A nanobody against Immunity protein 8

The site on Immunity protein 8, from Actinomycetes, poses a problem of mixed chemistry. It is largely helical, with small alanines and serines lying among leucine, tyrosine and charged side chains. A binder has to cover the nonpolar surface while leaving the polar groups with either a partner or access to water.

The target sequence: MARGTLIAESLEVGTVINDLPLRVHRLERVRPENISPEQTAAGTPAEWTLLFFDVADEDAERLADVLSGSLYSFGWYVDFATADETFVVFARRVFRYPSGDAAGRSEAQAYALSVGVPLSQTDW

The starting nanobody (VHH): QLQLVESGGGLVQAGGSLRLSCTASGSTYNSGWFRQGPGKEREFVAVIVLSTGTTYYVDSVKGRFTISRDNAKNTLYLQMNSLKSEDTAVYYCAAISSSDSSKLYWGKGTRVTVSS

A model of the two together, with the target as the first chain:
């Protein structure tokens, strides 16, 4: 069972996810404390809707593919891990590596820097 | 503590080339270049992954800049070709330490001025 958090505002307007067995077990509305001036200038919303979800390990790859097609292209990501693997999902790019694999993590971190994700958020 | 020392900055005419160097005092996983133009925020330029050689560039420098490493010298390079006035900035070497992958270490910077 993979667990993750989806920020609904990270999804492009018009996104429909209707065929994935995604179970939301907690929803929060927050004003995040860590929005930088750069993120504000890029249009990052001041208020977020956090969806805490579960997905079966066998559906993790399909979820990653759907999310990668739906995320806005700058500064957003979704991460989750199965029993054995970590997934880090960006717009049109999915990184998948054995959990704890420093080389795989380094690849995802390098990409994250290139798309505006601060290193402080990449503790995957 | 990881230390990074840049060199190679200077004054160059538009259309010219420069190569920046950065020598690291210790092991890194990822290393890269950022820049800060006058009155601007520091922005990403390029990164290279030590283990695979995978590279990423900001769109505005693709095809003009090349990041590379010499592992024997523990030195990172940025080859900058077809320079434009918009490339004028202080260029910073940055690296992720092998011992703490959540921490980004910075050099003091080297100034590049592109004249028209």
């Amino acid at each position: 069972m993979a667990r993750g958090t989806l920020i609904a505002e990270s999804l492009e307007v018009g996104t429909v996810i209707n065929d994935l067995p995604l179970r939301v077990h907690r929803l929060e509305r927050v004003r995040p404390e860590n929005i930088s001036p750069e993120q504000t200038a890029a249009g990052t919303p001041a208020e977020w809707t956090l969806l805490f979800f579960d997905v079966a390990d066998e559906d993790a790859e399909r979820l990653a593919d759907v999310l990668s097609g739906s995320l806005y292209s700058f500064g957003w990501y979704v991460d989750f891990a199965t029993a054995d693997e970590t997934f880090v999902v960006f717009a049109r790019r999915v990184f998948r590596y054995p959990s704890g694999d420093a080389a795989g993590r380094s690849e995802a971190q390098a990409y994250a820097l290139s798309v505006g994700v601060p290193l402080s958020q990449t503790d995957w | 503590q990881l230390q990074l020392v840049e060199s190679g900055g200077g004054l160059v005419q538009a259309g010219g080339s420069l190569r920046l160097s950065c020598t690291a005092s210790g092991s890194t996983y990822n290393s890269g270049w950022f820049r800060q133009g006058p009155g601007k925020e520091r922005e990403f330029v390029a990164v290279i992954v030590l283990s695979t050689g995978t590279t990423y560039y900001v769109d505005s420098v693709k095809g003009r800049f090349t990041i590379s490493r010499d592992n024997a010298k523990n030195t990172l390079y940025l080859q900058m070709n077809s320079l434009k006035s918009e490339d004028t900035a202080v260029y910073y070497c940055a690296a992720i330490s092998s011992s703490d992958s959540s921490k980004l270490y910075w050099g003091k910077g080297t100034r590049v001025t592109v004249s028209s």

All structures here, and all gains, losses and ties, are computed rather than measured. Numbering runs sequentially along each chain and follows no antibody scheme. Every mutation is in the binder, and each variant is built on and compared with the reference, the best design so far, which changes only when a variant improves on it.

T54D replaces a threonine that hydrogen-bonds to target E107. With aspartate present, predicted binding is greatly diminished, and the complex cannot be modelled with confidence. The likely reason is that a hydroxyl donor has become a negative charge facing another carboxylate.

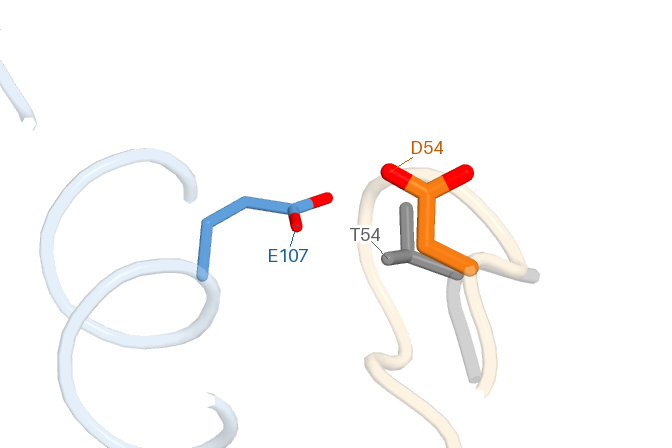
T54D laid onto the reference pose beside target E107, with the old side chain gray, the new one orange and target residues blue. The close-ups each come from a single predicted structure, whose polar contacts are dashed; the text counts only contacts that most of the models share.

S102F puts an aromatic ring in place of a serine that only grazes target L119. The computed verdict is an impaired binder. No reliable pose emerges, and the serine's marginal contact does not explain the loss.

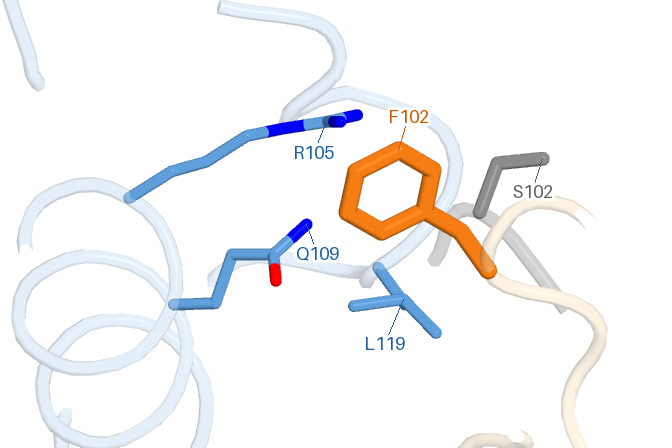
S102F laid onto the reference pose, with target R105, Q109 and L119.

T52S removes a methyl group from a threonine that both hydrogen-bonds to target E107 and rests against it. The predicted call is enhanced binding, and this variant becomes the reference. Serine keeps the hydrogen bond and gives up the packing, suggesting that the hydroxyl is the useful part and fits better without a branch beside it.

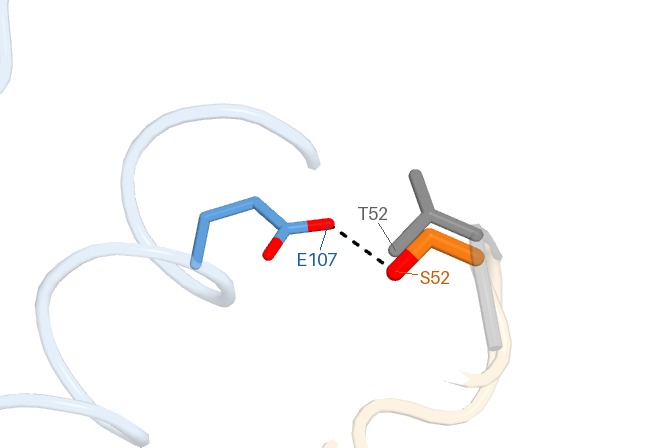
T52S beside target E107.

Y56Q changes a tyrosine that lies across target A110, Y111 and S114 and hydrogen-bonds to R93. The model estimates diminished binding. Glutamine covers the same helical residues but misses R93. Elsewhere, binder I96 loses contact with target Q109, and binder S101 loses its hydrogen bond to target R105, so the rigid ring may help seat the wider interface.

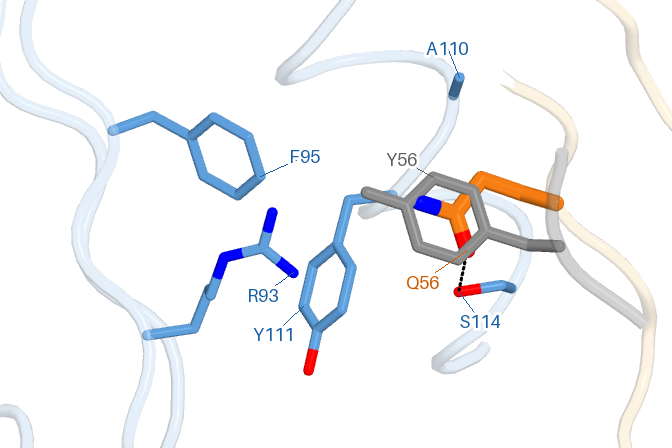
Y56Q among target R93, F95, A110, Y111 and S114.

Y56L offers a purely aliphatic side chain to the same patch between the target helix and R93. In the prediction it behaves as a severely compromised binder, with no dependable placement. Hydrophobicity alone seems insufficient, since leucine has neither tyrosine's flat face nor its polar tip.

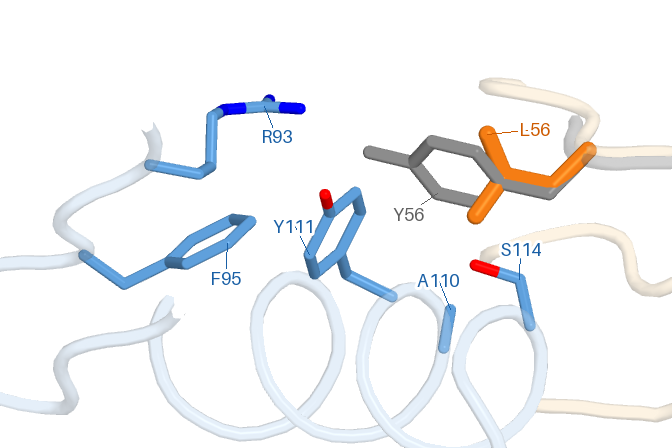
Y56L laid onto the reference pose, with target R93, A110, Y111 and S114.

N30H/S51R alters an asparagine that sits against target S106 and bonds to its backbone, along with a serine that skims target A103. The variant shows much poorer predicted binding, and its pose is uncertain. Either larger side chain could crowd the helix, but their effects cannot be separated.

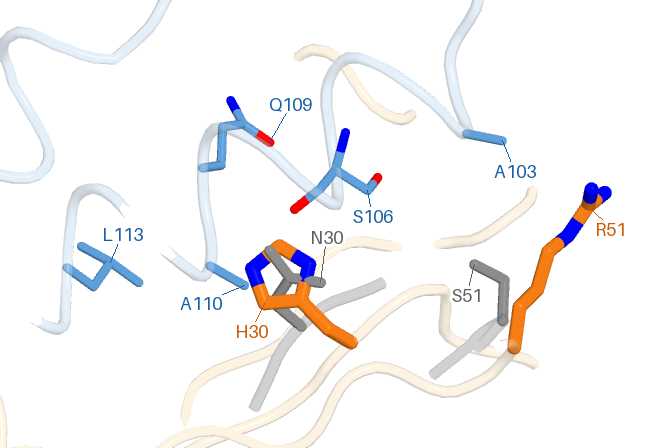
N30H/S51R with target A103, S106, Q109, A110 and L113.

V49I adds a carbon to a valine nestled against target S106 and E107. With isoleucine there, modelled binding falls sharply. No convincing complex forms, which suggests that valine already fills the available space.

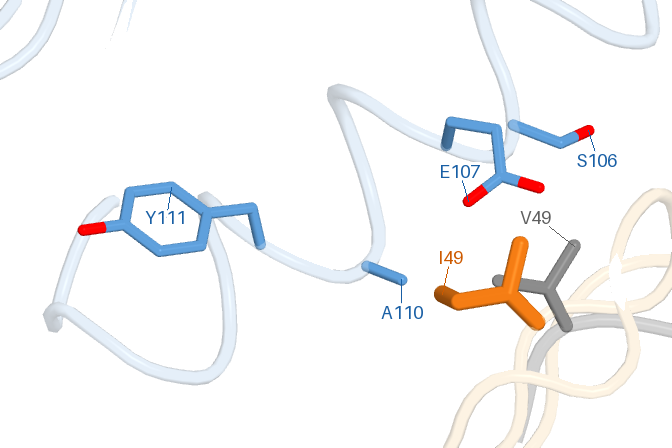
V49I laid onto the reference pose, with target S106, E107, A110 and Y111.

Y56W enlarges the ring that covers target A110, Y111 and S114 and removes the hydroxyl that meets R93. The verdict is a large predicted impairment, without a trustworthy pose. Being aromatic is apparently not enough, and the indole may be too broad for this patch.

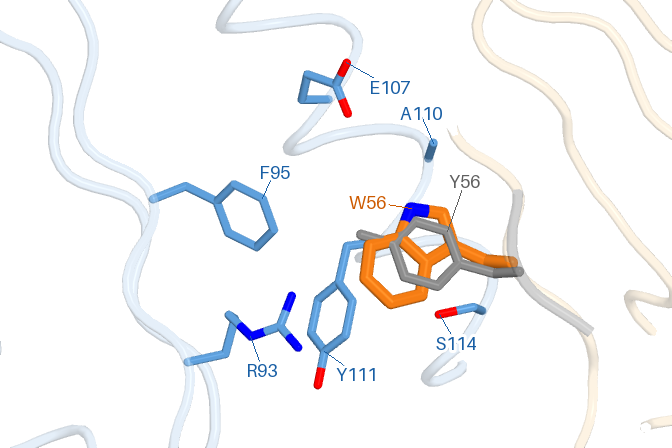
Y56W among target R93, F95, E107, A110, Y111 and S114.

N30K swaps the asparagine bonded to the backbone of target S106 for lysine. The prediction calls this a steep reduction in binding, and the nanobody has no well-defined position. A long, charged side chain is probably hard to accommodate so close to the helix, and size may also have mattered in the variant with histidine here.

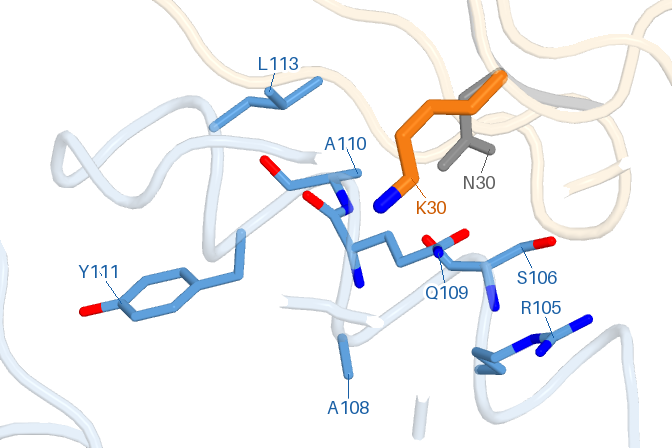
N30K laid onto the reference pose, with target residues including S106, Q109, A110 and L113.

K103N shortens and neutralizes a lysine at the fringe of target L119. The model estimates essentially no change in binding, so the lysine stays. Asparagine makes the same glancing contact, and the charge seems to matter little.

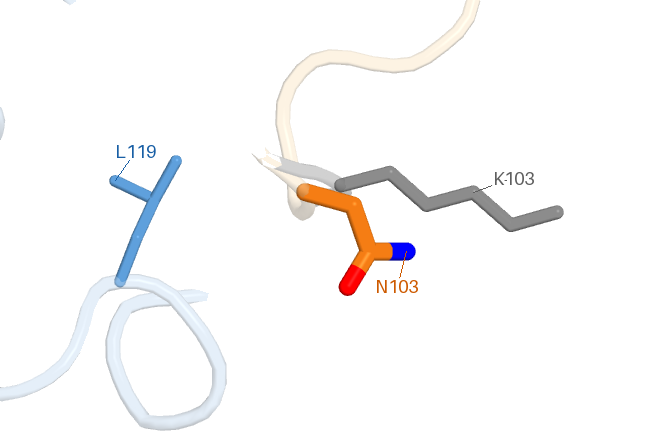
K103N near target L119.

Y56S keeps a hydroxyl but removes the ring that spans the target helix on its way to R93. This variant is predicted to behave as a far weaker binder, and its placement is unresolved. Serine is presumably too short either to cover the helix or to reach the arginine.

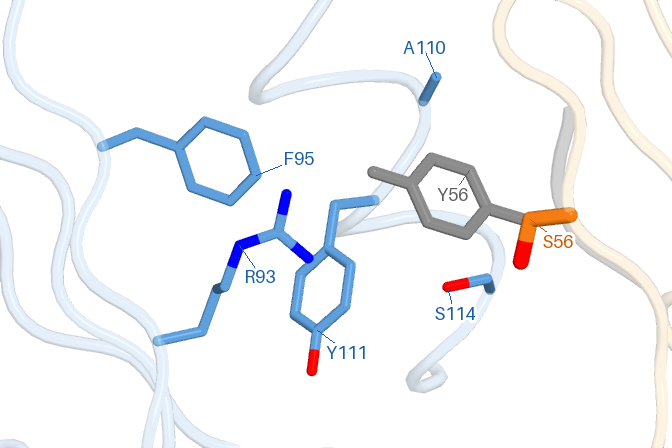
Y56S laid onto the reference pose, with target R93, A110, Y111 and S114.

V49I/K103R enlarges the valine against target S106 and E107 and exchanges the lysine near target L119 for arginine. The pair shows far poorer computed binding and yields no reliable complex. V49I did the same alone, so it is the likely cause, and arginine offers no evident rescue.

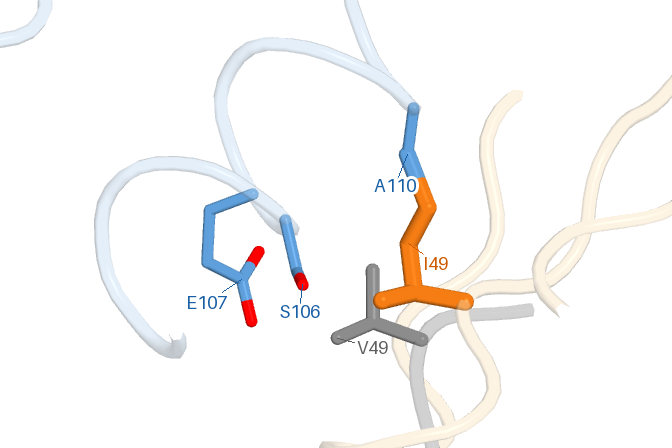
The V49I mutation of this pair, with target S106, E107 and A110.

S52N replaces the hydroxyl that bonds to target E107 with an amide. In its presence, predicted binding is much diminished, and no pose can be trusted. Asparagine can donate a hydrogen bond too, but its size and geometry probably suit this spot poorly, consistent with serine being favored over threonine.

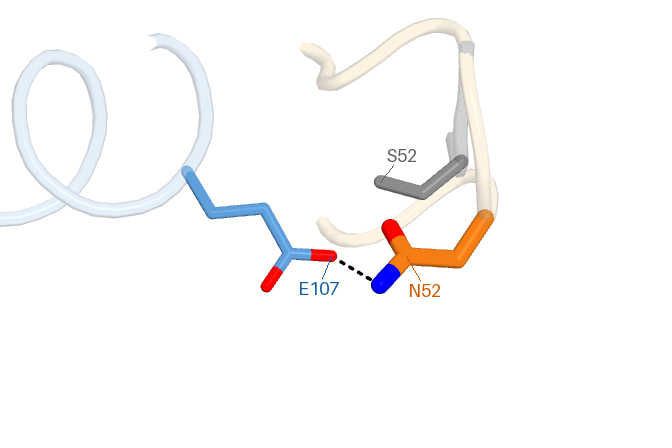
S52N beside target E107.

S51F places a ring where serine only brushes target A103. The modelled verdict is a weaker binder, even though phenylalanine now lies against target A102, A103 and S106. The contacts do not explain the loss, and they show that covering more surface need not help.

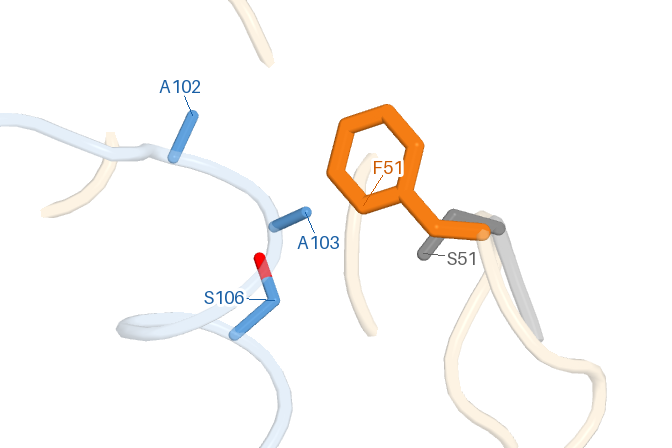
S51F with target A102, A103 and S106.

V47S/L104N puts polar residues in place of a valine touching target A110 and a leucine touching target L119. The predicted call is greatly reduced binding, with no settled pose. Polar groups against nonpolar surface would shed water without gaining a partner, a plausible cost, though neither mutation can be singled out.

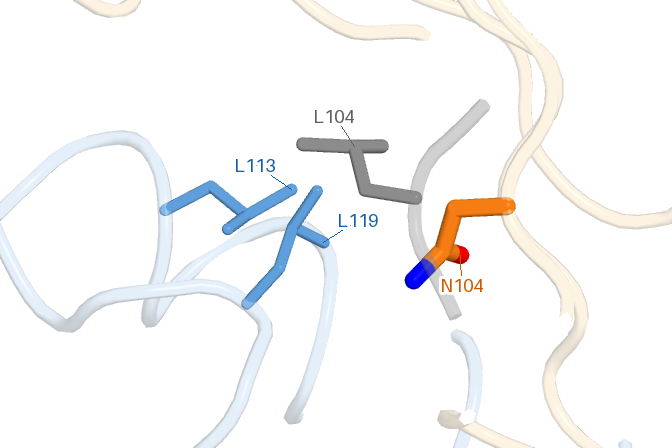
The L104N mutation of this pair, with target L113 and L119.

S101Q lengthens a serine that hydrogen-bonds to target R105 and, through its own backbone, to Q109. The model estimates about the same binding, and the mutation is not kept. Glutamine retains the backbone bond, rests against target A102, R105 and Q109, and hydrogen-bonds to S106, Q109 and the backbone of A102. Losing the R105 bond and ordering a flexible side chain may offset these additions.

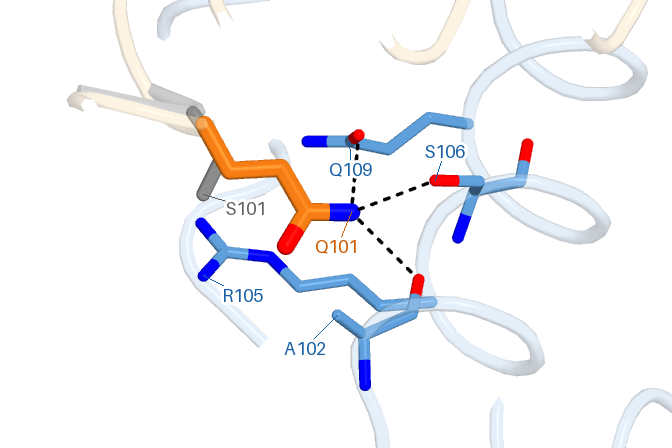
S101Q among target A102, R105, S106 and Q109.

N30V puts a nonpolar side chain where asparagine bonds to the backbone of target S106. It behaves as an improved binder in the prediction and joins T52S in the reference. The hydrogen bond is gone, but valine fits against target S106 and A110. A compact hydrophobe probably matches these small residues well and costs less to bury than an amide or a charge.

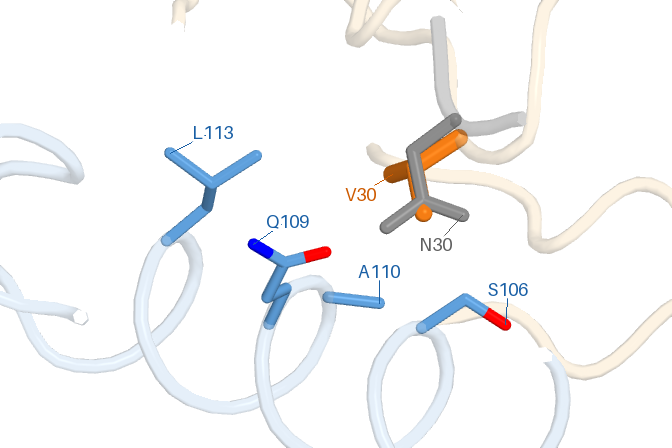
N30V with target S106, Q109, A110 and L113.

Y29S/L104G trims a tyrosine that leans on target A102 and a leucine that, in this reference, touches target L113 and L119. The variant shows better predicted binding, and both mutations are carried forward. Binder S29 only skims target S106 and Q109, and binder G104 scarcely reaches L119.

The surrounding contacts change as well. Binder S102 gains a hydrogen bond to target R105, and binder W106 settles against target L119. Meanwhile binder S101 loses its bonds to R105 and Q109, and binder Y56 loses its bond to R93, which suggests that the tyrosine's fit matters more than that bond. Removing bulk may let the loops reseat, but the credit belongs to the pair.

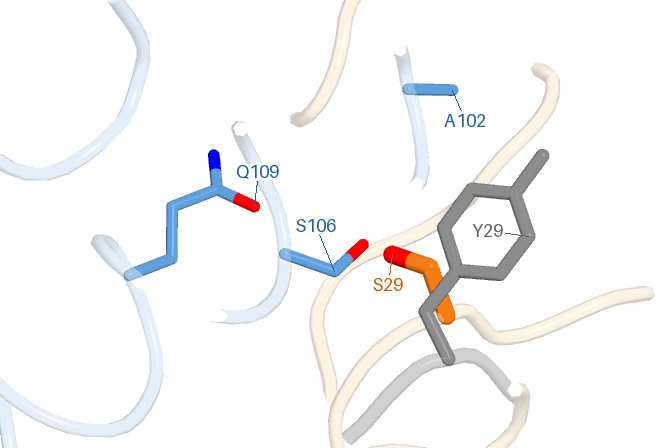
The Y29S mutation of this pair, with target A102, S106 and Q109.

S102G/K103T removes the hydroxyl now bonded to target R105 and replaces a lysine that has no persistent target contact. With both present, predicted binding appears unaffected, and the reference stands. Glycine lies loosely near target R105, Q109, T122 and D123, while threonine finds no stable partner. The R105 bond seems dispensable, at least in this combination.

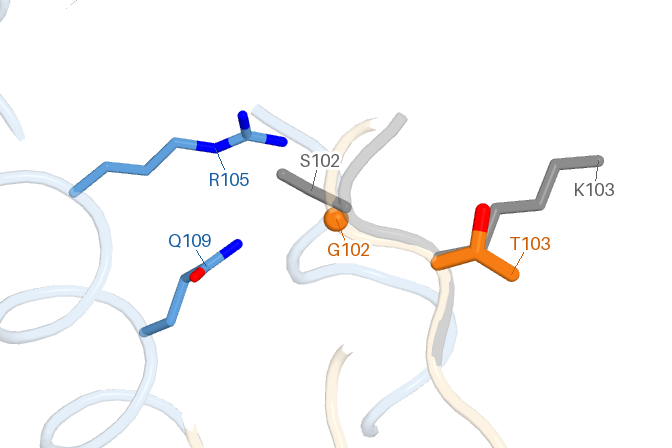
S102G/K103T near target R105 and Q109.

The best design overall is Y29S/N30V/T52S/L104G. It is predicted to bind far better than the start, and its interface is modelled with confidence.

Its sequence: QLQLVESGGGLVQAGGSLRLSCTASGSTSVSGWFRQGPGKEREFVAVIVLSSGTTYYVDSVKGRFTISRDNAKNTLYLQMNSLKSEDTAVYYCAAISSSDSSKGYWGKGTRVTVSS

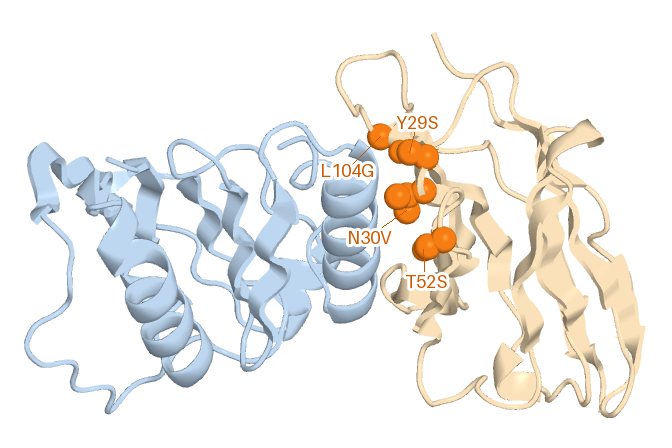
The whole final complex, with the target pale blue, the binder pale orange and the side chains that differ from the start as orange spheres.

The predictions favor a binder that fits closely along the target helix from S106 to S114. Compact nonpolar side chains suit its small residues, with binder V30, V47 and V49 together covering target S106, E107 and A110. The carboxylate of target E107 is best met by small, neutral hydroxyl donors, serine at binder position 52 and threonine at 54. At binder position 56, tyrosine over target A110, Y111 and S114 is preferred to every replacement tried.

Around this core, binder F34 and F44 cover target L113, binder I96 and W106 meet target L119, binder E41 lies against target P37 and E38, and binder R42 forms a salt bridge with E38, although no variant tests these positions. Binder positions 101 and 103 tolerate other polar residues, and small residues at 29 and 104 are favored as a pair. The predictions argue against a negative charge facing target E107, larger side chains at binder positions 49 and 52, lysine at 30, phenylalanine at 51 or 102, and making 47 and 104 polar together. On this surface they favor side chains of matching size and polarity over those that simply add contacts.